# Sequence changes in a minibinder against a Terrabacteria ATPase

The target was an ATPase from the Terrabacteria group, possibly a single domain of it. The site lay mainly across its β-strands, with adjoining loops and part of a helix.

Target sequence: MQNTMEEQHIVGKTKDRGFQIGVRKTFPISLEQAWKLIVSPEGIRLWLGDVDDFYLVKGHIYQTRDGASGKVGVVNFRENIRLTWQPPQWSQASTIQVRVIPSRNKTVIGFHQEQLAGPLEREQMRQRWARVLDELQALL

Starting binder, 70 residues: STKYYITFDDYGNATVTYDGKYSNLYLMEGATYTFSATELSDGTLVITATWKDDDGDKVSEKFYFYPDEQ

The predicted pose of the binder on its target:
């Protein structure tokens, strides 16, 4: 027996899913260490870019040196960060989410991005997040 | 009482429809997921996604969907 309903207009138009990508890697560090890495100046430079006067608090508006802009939407201590991100050449903003997920005595770090305009942008970001994860590993 | 369902698209994304809204489950490439759902007494839907990390160790994540539209 199906317990679902077909989607009405009210659902499909309130959330733009666009193209999406999530990339993750397991790190041999504690949850605390992973969070400190992600929110550190060195970590932020790798995954977000060069920012001045950047504050990881809901509502903070930021711009990177290379021209990307956005707004911090969610910061949950030792869980996740969500923020919008739009480089100047893109016609719309995307949403980036960083998650730190405990696994035994290790931590999985994941980058997810949604509202990507197409498959080319998705592949570009897939490659970028894979590279960012490798660079974060190198800082250990 | 509250109807919900999980759908998958051709790109491997999963979404939940609950209380007239839908939300992303933020799936990561390369992972194989098993999902379960529990509806709490206050109408909250809890989706548990289970997968394995790079070493094969089990990981579970919980996603909470509240009936009050955010």
């Amino acid at each position: 027996m199906q317990n679902t309903m077909e989607e009405q207009h009210i659902v499909g138009k309130t959330k733009d899913r666009g193209f999406q990508i999530g990339v993750r890697k397991t790190f041999p560090i504690s949850l605390e260490q992973a969070w400190k890495l992600i929110v550190s100046p060195e970590g932020i430079r790798l995954w977000l870019g060069d920012v001045d006067d950047f504050y990881l608090v809901k509502g903070h508006i930021y711009q990177t040196r290379d021209g990307a802009s956005g707004k911090v939407g969610v910061v949950n201590f030792r869980e996740n960060i969500r923020l919008t991100w739009q480089p100047p050449q893109w016609s719309q903003a995307s949403t980036i989410q960083v998650r730190v997920i405990p696994s035994r005595n290790k931590t999985v770090i994941g980058f997810h991005q949604e509202q990507l305009a197409g498959p080319l942008e998705r592949e570009q970001m897939r490659q970028r997040w894979a590279r960012v994860l490798d660079e974060l590993q190198a800082l250990l | 009482s509250t109807k919900y369902y999980i759908t998958f698209d051709d790109y491997g994304n999963a979404t939940v429809t609950y209380d007239g809204k839908y939300s992303n489950l933020y799936l990561m490439e390369g992972a194989t997921y098993t999902f379960s759902a529990t509806e709490l007494s206050d109408g909250t839907l809890v989706i548990t996604a289970t997968w394995k990390d790079d070493d094969g160790d089990k990981v579970s994540e919980k996603f909470y969907f509240y009936p009050d539209e955010q």

All structures and effects on binding were computational calls, drawn from how a structure prediction model rated the interface, and none was measured. Each mutant was built from and compared with the best design at that point, termed the parent.

## L27F/D55N

Predicted binding with L27F/D55N worsened sharply. In the parent, binder loop residue L27 grazed target G22 and H112, and D55 formed a salt bridge with target K106. The mutant could not be placed reliably, so neither the added bulk nor the lost charge could be singled out.

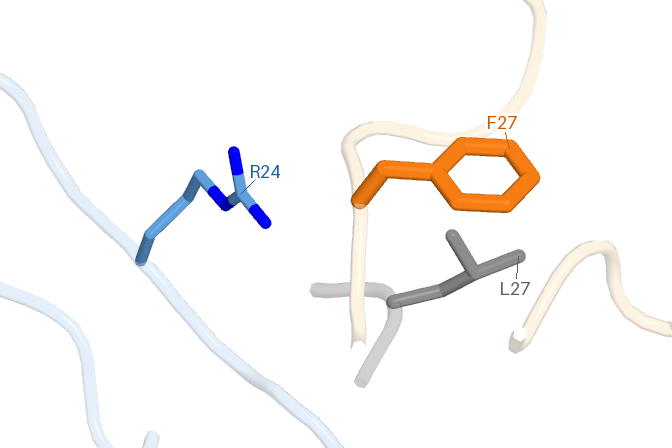
L27F beside target R24, with the old side chain in gray, the new one in orange and target residues in blue. Dashes in these pictures mark polar contacts in a single prediction; the text counts only contacts that most of the models share.

## Y5K/K21Q/D54T

The Y5K/K21Q/D54T mutant's modelled grip was far looser than before, and no dependable pose emerged. Binder strand residues Y5 and K21 had lacked steady contacts, whereas loop residue D54 had paired with target R24 and hydrogen-bonded to target T26. Losing that carboxylate was a plausible, though unisolated, cause.

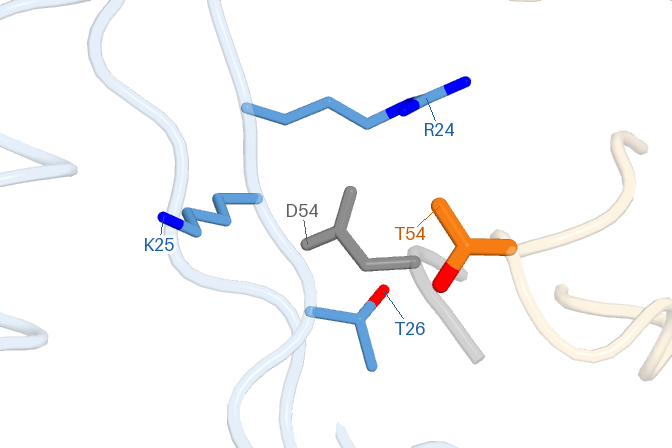
D54T with target R24, K25 and T26.

## E39I

Against the parent, E39I was predicted to bind tighter, and it became the new parent. Neither residue at this position in the binder's fourth strand touched the target steadily, so contacts did not explain the gain. The pose shifted, perhaps because isoleucine favors strand structure.

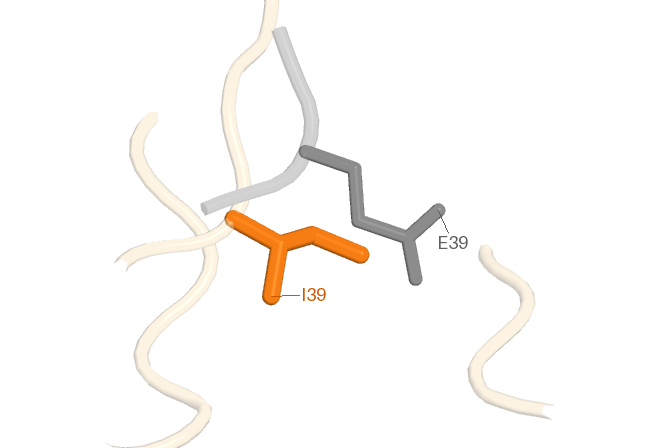
E39I, with no target residue close enough to draw.

## Y11A/D57E

Computed binding worsened with Y11A/D57E. Binder loop residue Y11 had packed against target V11 and G12, but alanine only brushed target R122. In the sixth strand, the longer E57 kept the salt bridge to target R104 and lost the one to K106. Binder D53 also lost target K106 and its packing on T26. Either change could have been responsible.

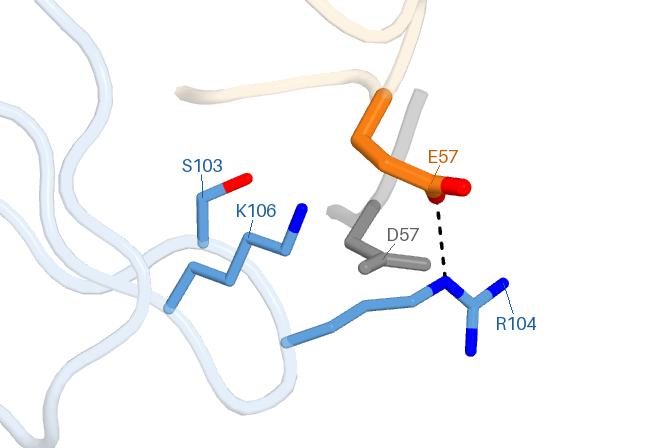
D57E with target S103, R104 and K106.

## M28D/W51Y

The predicted grip of M28D/W51Y was looser than the parent's. Binder loop residue M28 had lain across target G22, V23, R24, G110 and F111. Aspartate gained salt bridges to target R24 and R99 but left V23, G110 and F111. In the fifth strand, Y51 kept tryptophan's contact with target R24 but not V108. The pose shifted and binder D54 lost its bridge to R24. The new charge pairs apparently did not offset these losses.

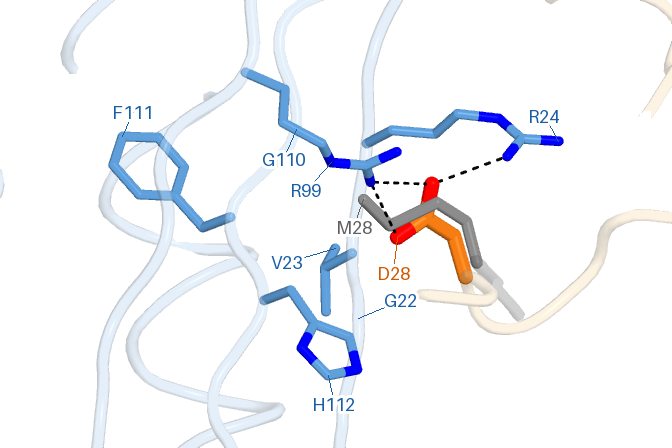
M28D with target G22, V23, R24, R99, G110, F111 and H112.

## D10A

D10A and the parent were predicted to bind about equally, so the parent stayed. Binder loop residue D10 had only skimmed target I10, and alanine made no steady contact, suggesting that the carboxylate contributed little.

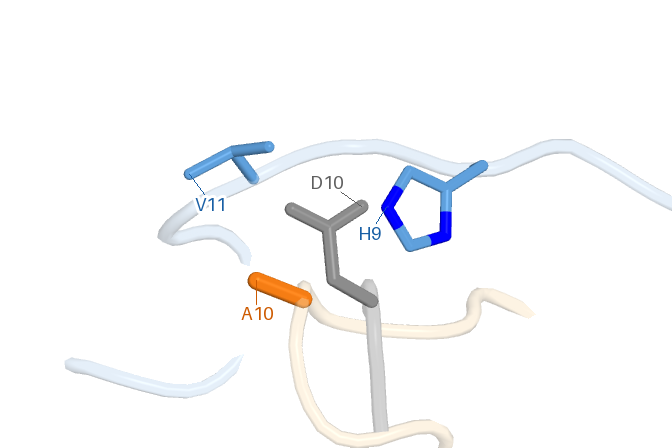
D10A near target H9 and V11, with the old binder laid onto the new pose.

## L25M/M28F

Modelled binding improved with L25M/M28F, and both changes were carried forward. Binder loop position 25 remained marginal, trading a light touch on target R99 for one on Q20. F28 kept methionine's contacts with target G22, V23, R24 and G110, left F111, and reached R99 and I101. A flat ring plausibly suited the surface left open by the glycines, although M28F was not tested alone. In the shifted pose, binder E29 gained a salt bridge to target R122, and binder Y4 and A37 met target M5.

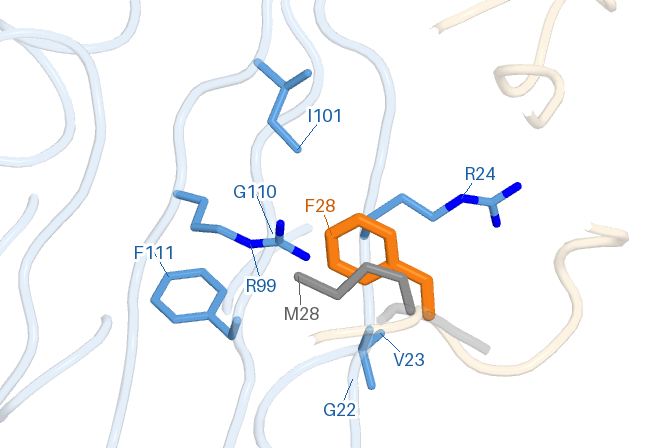
M28F with target G22, V23, R24, R99, I101, G110 and F111.

## Y4F

The Y4F mutant's expected grip was essentially unchanged, and it was not kept. Both rings, in the binder's first strand, packed against target M5, so the hydroxyl appeared dispensable.

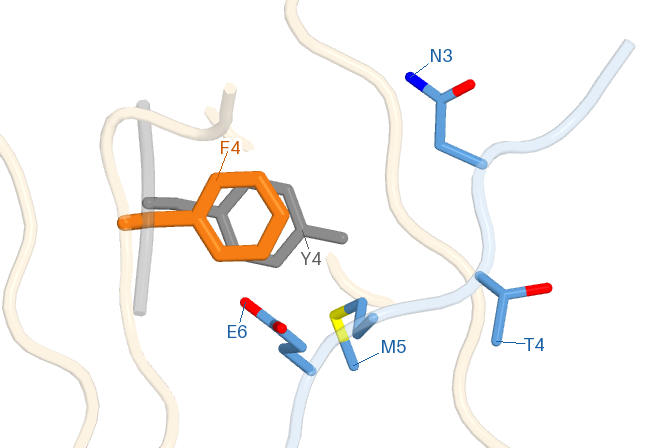
Y4F with target N3, T4, M5 and E6.

## T2D

Compared with the parent, T2D was computed to bind about the same and was not adopted. Near the binder's N-terminus, T2 had grazed target E6, while aspartate had no steady partner. Elsewhere, binder T15 gained packing on target R17 and binder F28 lost it on target R99.

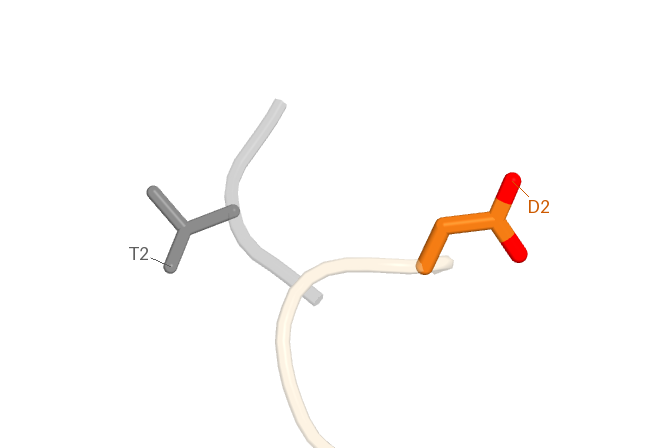
T2D, with the old binder laid onto the new pose and no target residue close enough to draw.

## T2D/D10E/W51Y

Predicted binding improved with T2D/D10E/W51Y, which became the parent. Binder D2 and E10 made no steady contacts, Y51 kept target R24 while giving up V108, and binder A37 left target M5. The contacts did not account for the gain. T2D alone had been neutral, and W51Y had appeared in a weaker mutant with M28D, so no single change could be credited.

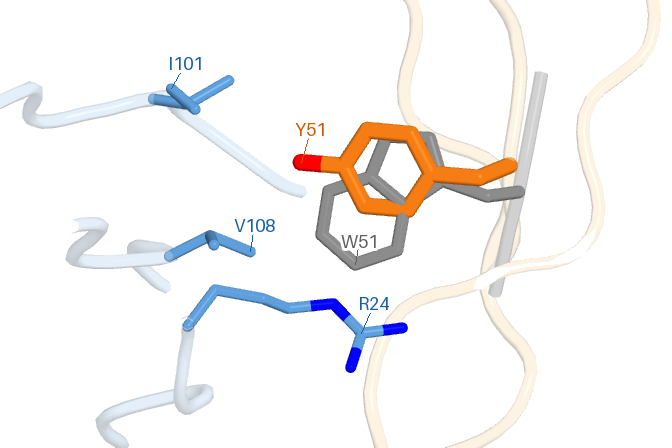
W51Y with target R24, I101 and V108.

## I6A

I6A had a looser modelled grip than the parent. I6, in the binder's first strand, had scarcely reached target Q8. With alanine, however, the pose moved: binder Y22 left target K13, and binder N24 lost its hydrogen bond and packing with target Q20. Isoleucine may have supported the binder's own sheet.

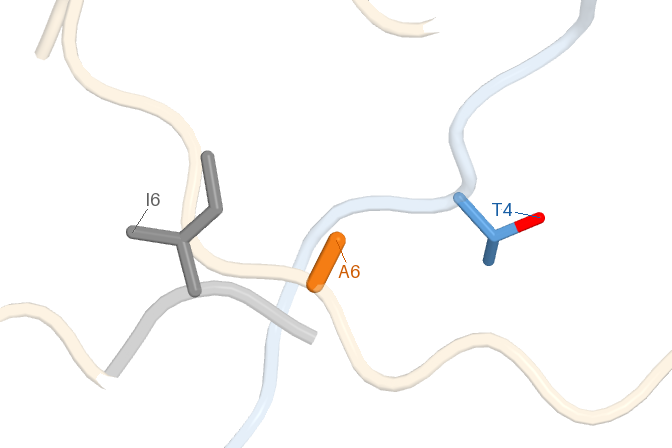
I6A near target T4, with the old binder laid onto the new pose.

## I6Y/S36I/V59L

Relative to the parent, I6Y/S36I/V59L was predicted to bind far more weakly. The pose shifted, and binder Y6 made no steady contact. In the fourth strand, S36 had hydrogen-bonded to the backbone of target N3, which an isoleucine side chain cannot do. Binder L59, like valine, only skirted target I101, P102, S103 and V108. The lost bond or disturbed packing within the binder could have contributed.

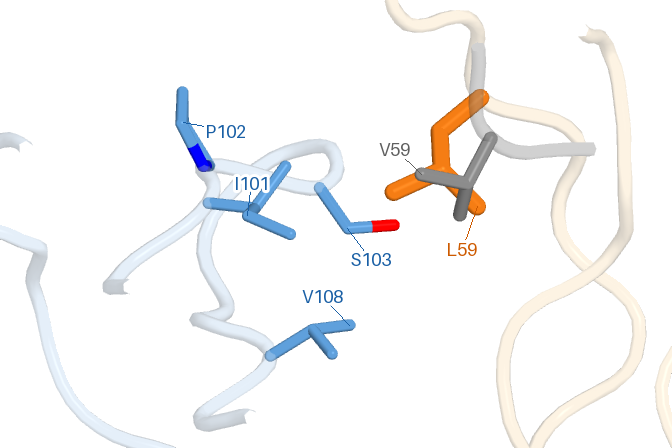
V59L with target I101, P102, S103 and V108.

## T7P/L27E/F28Y

Computed binding deteriorated greatly with T7P/L27E/F28Y, leaving no trustworthy pose. Binder T7 had packed against target I10, and proline may have disrupted its strand. L27E put a charge near target G22, while F28Y added a hydroxyl to a closely packed ring. Their effects could not be separated.

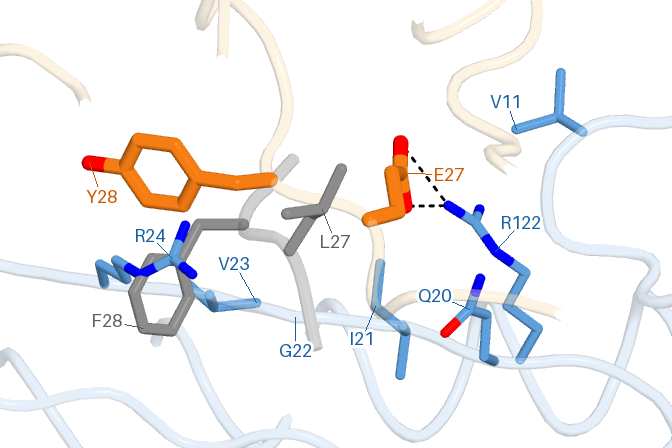
F28Y and L27E with target V11, Q20, I21, G22, V23, R24 and R122.

## F35K/T38E

The predicted grip of F35K/T38E was much looser than before. In the binder's fourth strand, F35 had no steady target contact and T38 only brushed target N3, and neither replacement engaged the target. The pose shifted, binder Y11 left target F19, and binder N13 left target Q20, though binder E69 gained a salt bridge to target R82. The new charges may have unsettled the binder's fold.

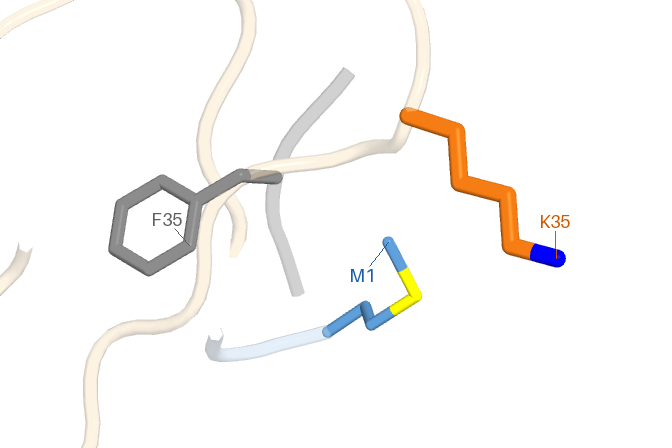
F35K near target M1, with the old binder laid onto the new pose.

## A31V

A31V was expected to bind much like the parent and was set aside. Alanine and valine at this binder loop position both just reached target R24, so the extra methyl groups seemed to add little.

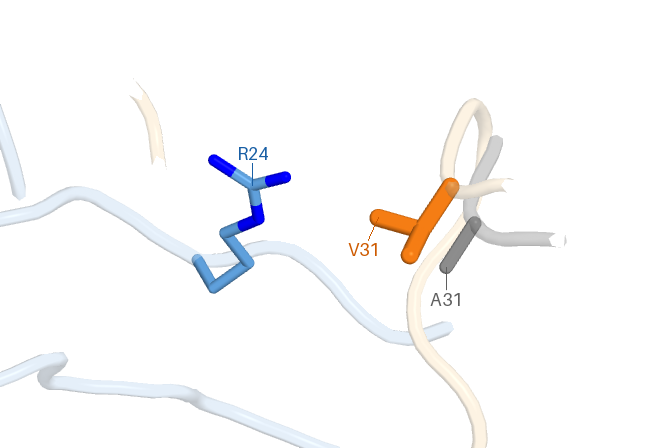
A31V with target R24.

## T38N

Modelled binding held with T38N, and the parent was retained. Asparagine gave up threonine's faint contact with target N3, which suggested that this contact mattered little.

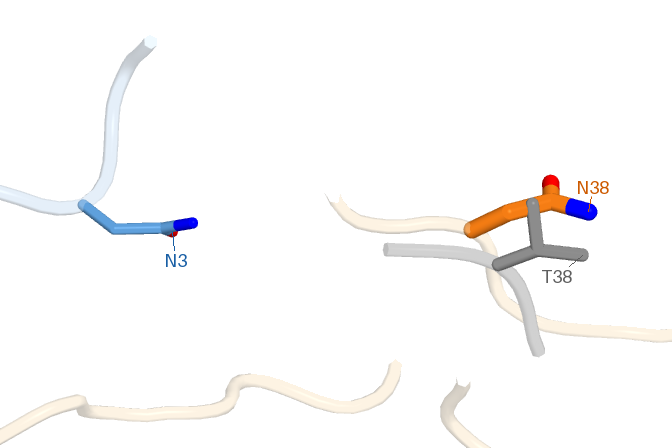
T38N with target N3.

## E10Y/A14K

The computed grip of E10Y/A14K was looser than the parent's. Binder position 10 stayed clear of the target, and lysine in the second strand lost alanine's light contact with target Q20. As the pose shifted, neighboring N13 lost its hydrogen bond to the Q20 backbone. Lysine may have fitted poorly beside this arginine-rich face, but it was not tested alone.

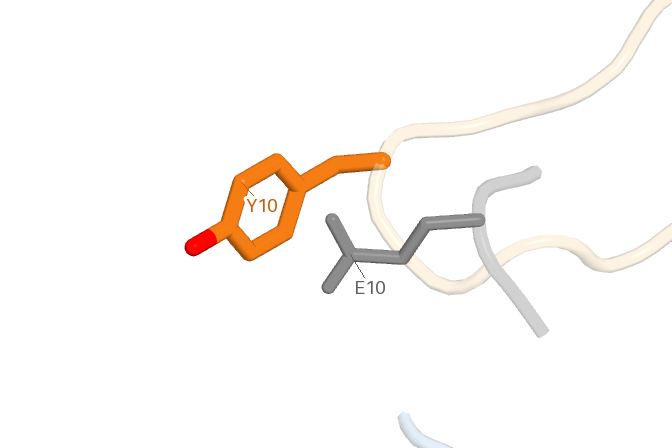
E10Y, with the old binder laid onto the new pose and no target residue close enough to draw.

## N13D

Set against the parent, N13D was predicted to bind tighter and was kept. Aspartate in the binder's second strand still packed against target Q20, but exchanged the hydrogen bond to its backbone for a salt bridge with target R122. Binder E29 released R122 and gained a backbone hydrogen bond to target R24, while binder K52 lost one. The new charge pair probably drove the gain.

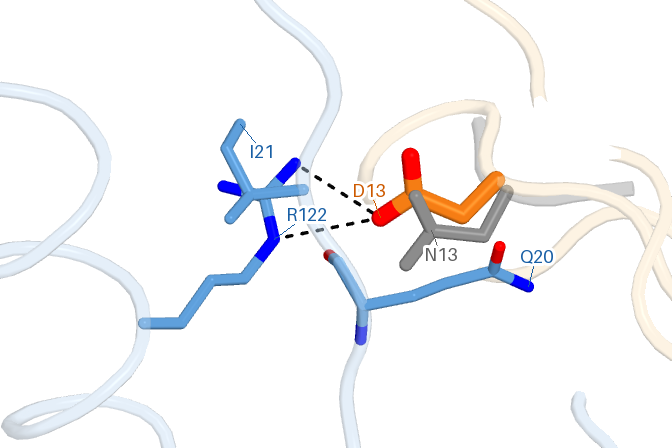
N13D with target Q20, I21 and R122.

## Final design

The best design carried T2D/D10E/N13D/L25M/M28F/E39I/W51Y. Its interface was modelled with confidence, and its predicted binding was far better than at the start.

Final sequence: SDKYYITFDEYGDATVTYDGKYSNMYLFEGATYTFSATILSDGTLVITATYKDDDGDKVSEKFYFYPDEQ

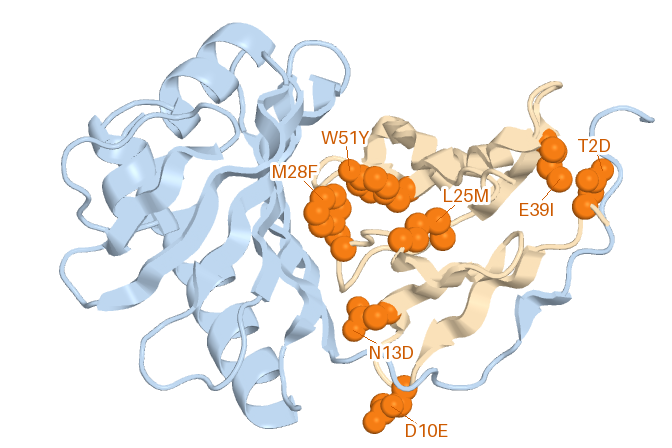
The final complex, with the target in pale blue, the binder in pale orange and side chains that differ from the start as orange spheres.

## What the predictions favored

The predictions favored a nonpolar, aromatic center bordered by acidic residues. Binder F28 covered the target strands around G22 and G110, while binder Y26 lay against target Q97 and H112 and hydrogen-bonded to R82. Binder E29 paired backbone to backbone with target G22, and binder Y11 packed against target F19 and R122.

Binder carboxylates met the target's basic residues: D13 with R122, E29 with R126, E61 with R99, D53 and D55 with K106, and D57 with R104 and K106. Polar binder residues supplied further hydrogen bonds, D54 to target T26 and N24 to target Q20 and E114. Away from the interface, isoleucine was preferred at binder positions 6 and 39.

The predictions argued against shrinking binder I6. Less certainly, because these changes came in combinations, they disfavored charge at binder positions 14, 28 and 35, proline in the first strand, and replacing Y11, L27, S36, D54, D55 or D57.